# Mutating a nanobody against a Sphingomonas DUF2188 protein

The target is a DUF2188 domain-containing protein from an unclassified Sphingomonas.

Target sequence, possibly a single domain of the protein: MGQALYYVVSDDGRWKVRHSGADYPYLTRPMALSAAIDAAHSSGSRGHEAEVLVQDEGGAWHTEWAYGRDPYPPED

Starting nanobody, numbered sequentially along the chain: QVQLVESGGGLVQPGGRLRLSCAASGFTSNVFIVQWYRQSPGTERELVAAILIGNGRADYGDSVKGRFTISRDNAKTTVYLEMNSLKPEDTATYYCSAIQALRRYWGRGTQVTVSS

Here is the predicted structure of the unmutated complex.
């Protein structure tokens, strides 16, 4: 099965989850991250390789949560 | 699968208070977000409040912070928006929205009118 990638994106303090070329807005980073993990968990449960990615300060993307690697619901 | 029914809107004087309810079904699983939006004629829809159903974390837009409180009942079937110190600029149609696996569901909306 294919990958399901969920990007937590910030534009001027506006938080979004980006997936399959679409953006889903959220009030805060924790809300966006929670929504991304929820979606990734759903995709992973259906057999996709699902990951949530965030940017570090240098702009590089890193996996913050991955189905099969990290618990659901996420711990602190 | 998620259904949302809003209630509690109405006409109120400035400085008054209202409590909106969003009766939801199908959101008792996993991490789940419920949001309140509002829209006045001639404006874009504004996201005013959000709550994570699983743990109760709440966040607010700047225009309502300190005046509005979003909460959920113990059964996690109803989300509330307590609106205090209402102003004429709070006049809008208020929509409950729920997100599960990035799929968005909308209620029909409830009208709040703040006028003398």

The target–binder complexes are computer models, so every binding outcome is a prediction rather than a measurement.

## A50L

A50, in the binder's CDR2, rests against target M31. What happens if it grows to leucine? The mutation is predicted to be harmful, and the mutant cannot be placed reliably on the target. There may be too little room beside M31. The starting design remains the parent.

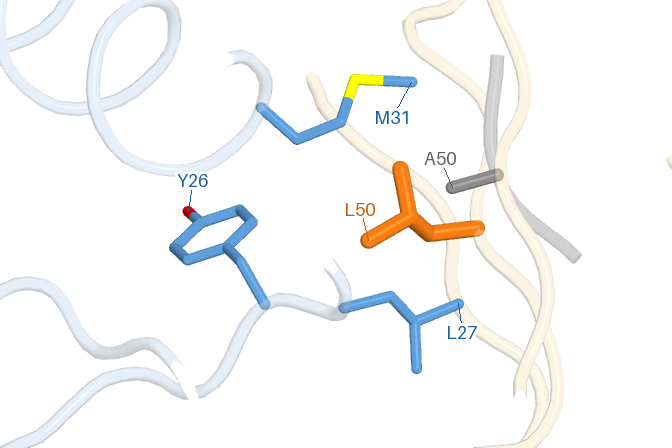
A50L beside target Y26, L27 and M31, with the old side chain gray, the new one orange and target residues blue. Only one of the repeated predictions is pictured each time, with dashes for its possible hydrogen bonds; a bond that most other predictions lack is treated as absent in the text.

## A58K

Binder A58, also in CDR2, only grazes target M31. How does a long, charged lysine fare here? It is predicted to be harmful and is discarded. The mutant's placement is uncertain, and alanine's faint contact offers little explanation.

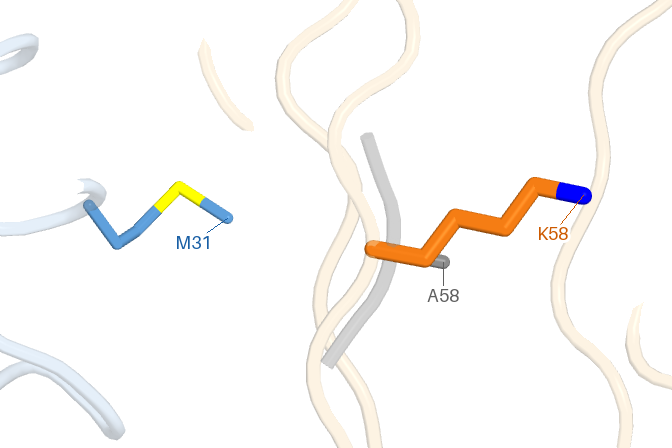
A58K near target M31.

## L102V

L102, in the binder's CDR3, nestles among target Y6, V17, H19, Y24, A35 and A39. What does shortening it to valine do? The predicted effect is harmful, so leucine stays. No dependable complex emerges, perhaps because valine cannot fill this largely hydrophobic pocket.

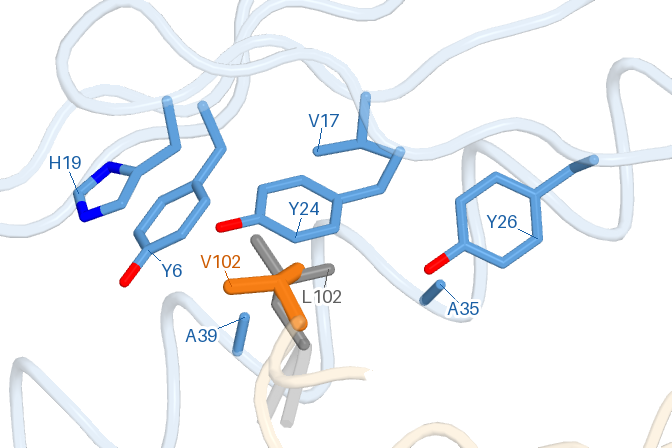
L102V among target Y6, V17, H19, Y24, Y26, A35 and A39.

## L102F

And if phenylalanine replaces binder L102 in the same pocket? This too is predicted to be harmful and is dropped. The binding arrangement is again uncertain. With smaller and larger residues both losing, the pocket probably selects for shape as well as hydrophobicity.

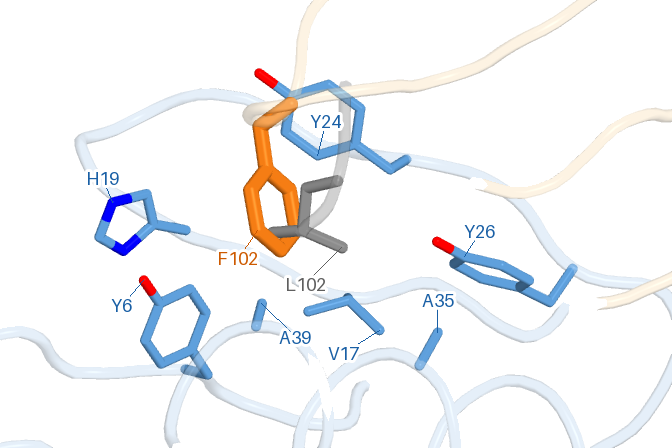
L102F among target Y6, V17, H19, Y24, Y26, A35 and A39.

## N30S

Binder N30, in CDR1, has no consistent partner on the target. Does serine change anything? The swap is predicted to be harmless but brings no gain, so the parent stands. S30 merely brushes target Y72, suggesting a peripheral position.

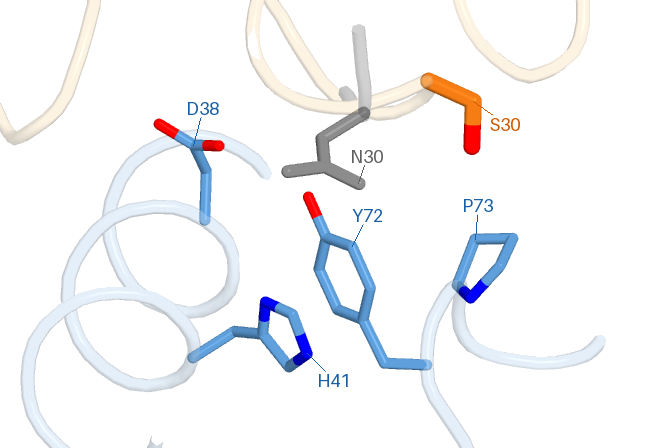
N30S near target D38, H41, Y72 and P73.

## R104H

R104, in the binder's CDR3, skims target P25. What about histidine? The mutation is predicted to be neutral and is not kept. H104 skims target Y26 instead, apparently trading one marginal contact for another.

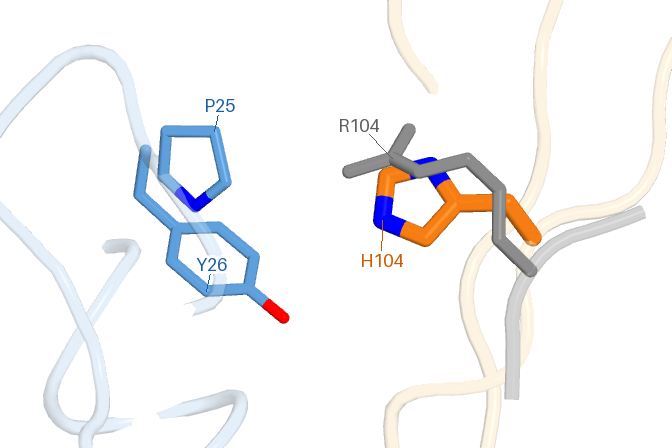
R104H beside target P25 and Y26.

## L52N

Binder L52, in CDR2, lies against target M31 and S34. What follows when it becomes a polar asparagine? The mutation is predicted to be helpful, and this mutant becomes the parent.

N52 keeps only the M31 contact. Elsewhere, binder V31 meets target D38, binder Q35 hydrogen-bonds to the backbone of target P25, and binder L47 reaches target Y26. Binder A50 and L102 lose target M31 and A35, respectively. The benefit may come from the whole nanobody settling differently.

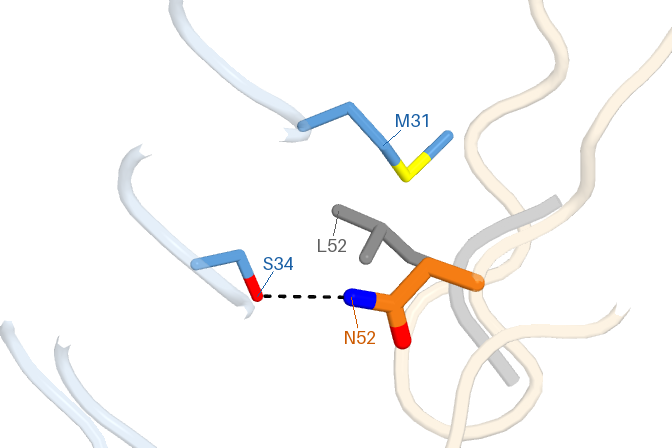
L52N beside target M31 and S34.

## R57Y

Binder R57, in CDR2, lies along target P30 and M31. How does an aromatic ring compare? Tyrosine is predicted to be very harmful, and arginine is retained. Y57 touches the same residues, while binder D59 loses target M31. Arginine's flexibility or charge may matter, but the contacts hardly explain so large a penalty.

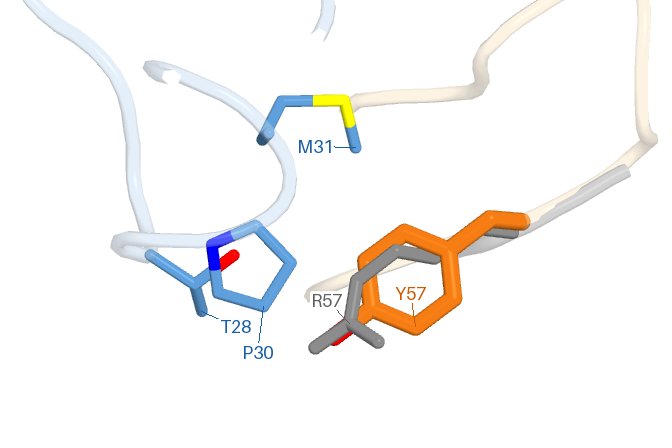
R57Y beside target T28, P30 and M31.

## V31G

In this parent, V31 of the binder's CDR1 leans on target D38. What if glycine removes the side chain? The predicted result is harmful, leaving the parent unchanged. G31 only grazes target D38 and Y72, so it probably sacrifices useful packing, and it may loosen the loop.

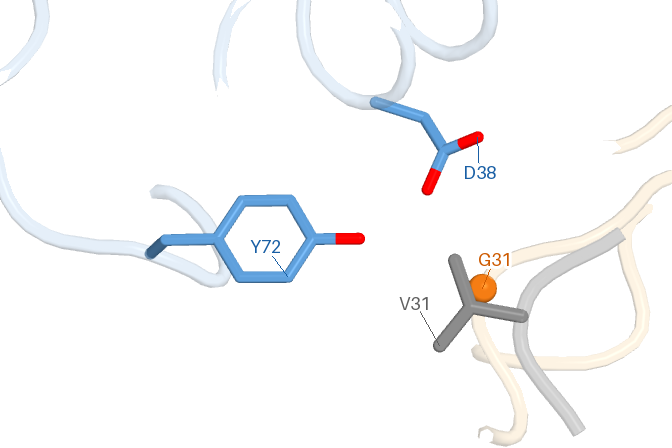
V31G near target D38 and Y72.

## V31K

Suppose binder V31, against target D38, becomes lysine instead? This mutation is predicted to be helpful and is carried forward. K31 settles against target Y72, and no salt bridge to D38 appears. Its length plausibly gives it a firm contact with the aromatic residue, which glycine cannot make.

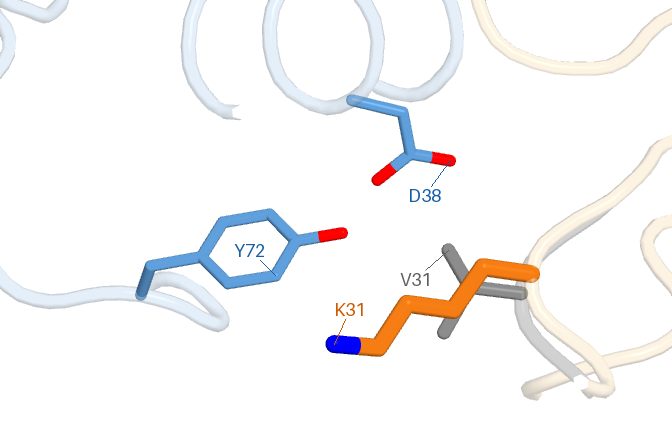
V31K near target D38 and Y72.

## I99V

Binder I99, in CDR3, presses against target Y26. Does trimming it to valine matter? The change is predicted to be harmless, without improving on the parent, which keeps isoleucine. V99 makes only light contact with Y26, hinting that hydrophobic bulk contributes little here.

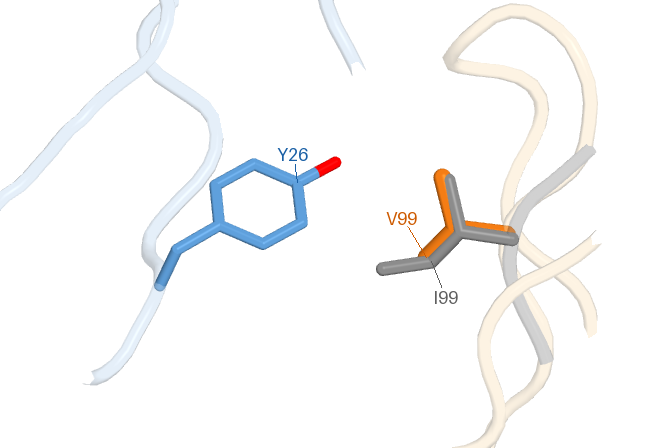
I99V beside target Y26.

## A101Y

A101, in the binder's CDR3, now has just a glancing contact with target A39 and S42. What does a much larger tyrosine do? It is predicted to be helpful, giving a new parent.

Y101 lies against target D38 and S42, probably covering helix surface that alanine leaves open. Binder L102 gains a backbone hydrogen bond to target Y24, and binder A50 regains target M31 as binder N52 loses it.

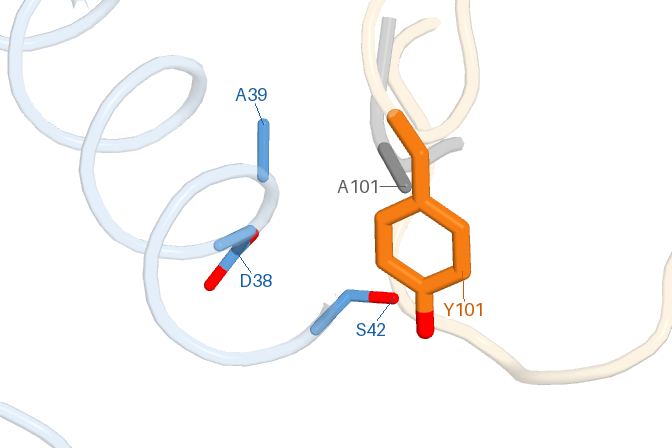
A101Y beside target D38, A39 and S42.

## R57T

Binder R57 still spans target P30 and M31. How does a short threonine fare? The mutation is predicted to be harmful and is set aside. T57 loses P30 and scarcely reaches M31. Since tyrosine also loses, the position seems to need length together with arginine's flexibility or charge.

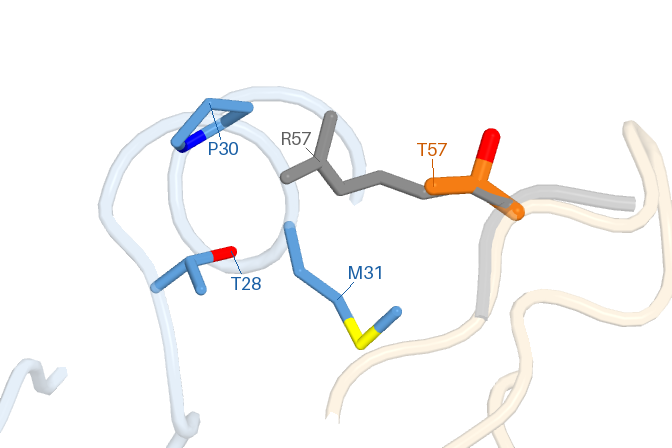
R57T beside target T28, P30 and M31.

## I99T

What if binder I99, against target Y26, becomes threonine? The mutation is predicted to be neutral, so the parent is unchanged.

T99 keeps the contact and adds a hydrogen bond to Y26. Binder Q35 gains contact with target Y26 and a hydrogen bond to the backbone of target L27, and binder K31 firms up against target Y72. However, binder D59 loses target L27, and binder L102 loses its backbone bond to target Y24. These changes may cancel.

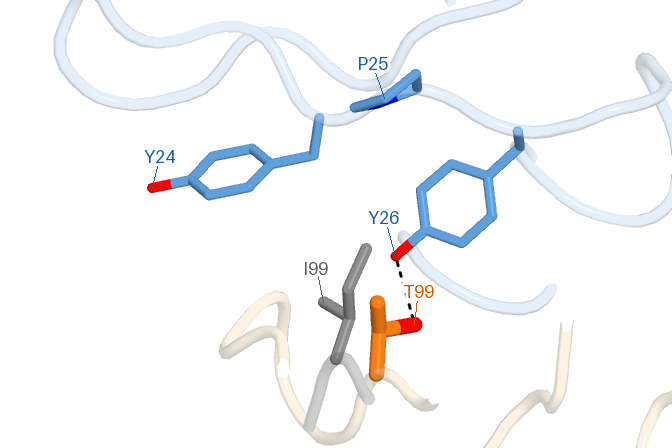
I99T beside target Y24, P25 and Y26.

## I99S

And serine in place of binder I99, facing the same target Y26? This mutation is predicted to be helpful and joins the parent.

S99 both touches and hydrogen-bonds to Y26, with the same gains and losses elsewhere as threonine. The contacts therefore do not explain the difference. Perhaps a hydroxyl fits more comfortably without threonine's extra methyl group.

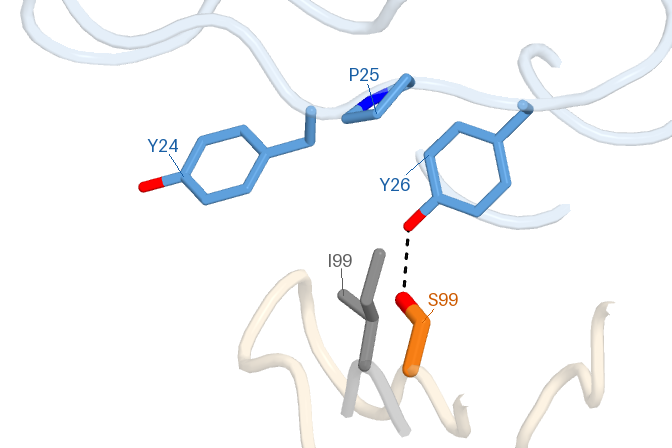
I99S beside target Y24, P25 and Y26.

## D59Y

Binder D59, in CDR2, hydrogen-bonds to target T28 and touches both it and target M31. What does tyrosine offer? It is predicted to be harmful, so aspartate stays. Y59 contacts target T28, P30 and M31, but the hydrogen bond disappears and binder R57 loses P30 and M31. The ring likely displaces a useful neighbor.

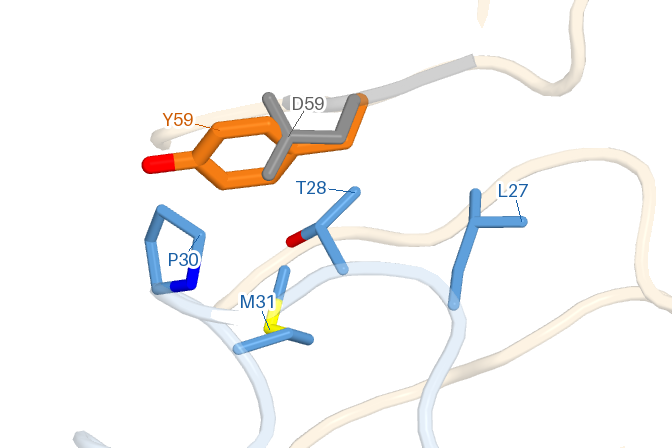
D59Y beside target L27, T28, P30 and M31.

## L102F with K31, N52, S99 and Y101

Binder L102 now touches target Y26 as well as Y6, V17, H19, Y24, A35 and A39. How does phenylalanine fare in this parent? It is predicted to be very harmful and is rejected.

F102 keeps all those partners, and binder D59 regains target L27. Yet binder Q35 loses target Y26 and its bond to the target L27 backbone, while framework E44 loses a salt bridge with target R14. The larger ring may shift the nanobody at the expense of contacts elsewhere.

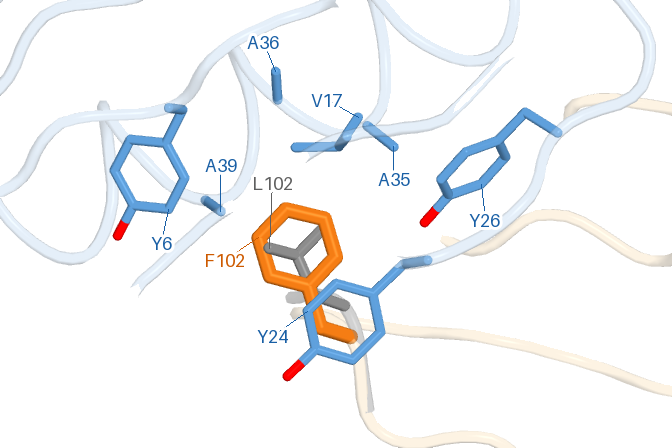
L102F among target Y6, V17, Y24, Y26, A35, A36 and A39.

## What this target wants from a binder

The best design combines V31K, L52N, I99S and A101Y. It is predicted to bind far better than the start, with a confidently modeled interface.

Its sequence: QVQLVESGGGLVQPGGRLRLSCAASGFTSNKFIVQWYRQSPGTERELVAAINIGNGRADYGDSVKGRFTISRDNAKTTVYLEMNSLKPEDTATYYCSASQYLRRYWGRGTQVTVSS

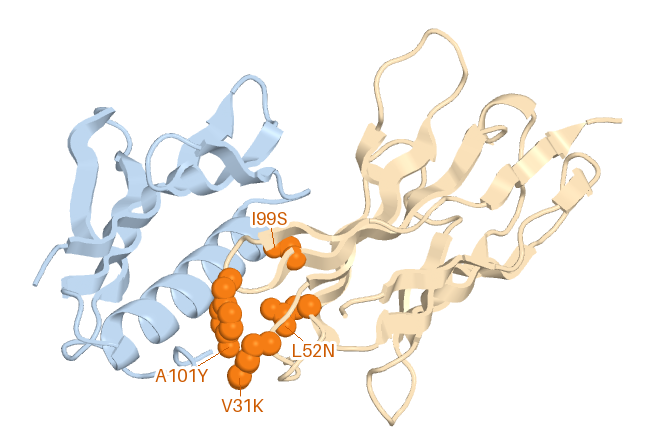
The final complex, with the target pale blue, the binder pale orange and side chains that differ from the start as orange spheres.

The predictions favor leucine at binder 102, filling the pocket around target Y6, V17, H19 and Y24, with a large tyrosine at 101 against target D38 and S42. At binder 31 they favor a long lysine reaching target Y72.

Around target Y26, they favor a small hydroxyl-bearing serine at binder 99. Binder Q35 hydrogen-bonds to the nearby target backbone, binder I33 and L47 supply hydrophobic contact, and binder E44 pairs with target R14, although none of these is tested by mutation.

Around target M31, they favor a small alanine at binder 50, a polar asparagine at 52 that hydrogen-bonds to target S34 in the final model, arginine at 57, and aspartate at 59 bonding to target T28.

Binder positions 30 and 104 tolerate the swaps tried. The predictions argue against added bulk at binder 50, 59 and 102, lysine at 58, tyrosine at 57, and shortening the side chains at 31, 57 or 102.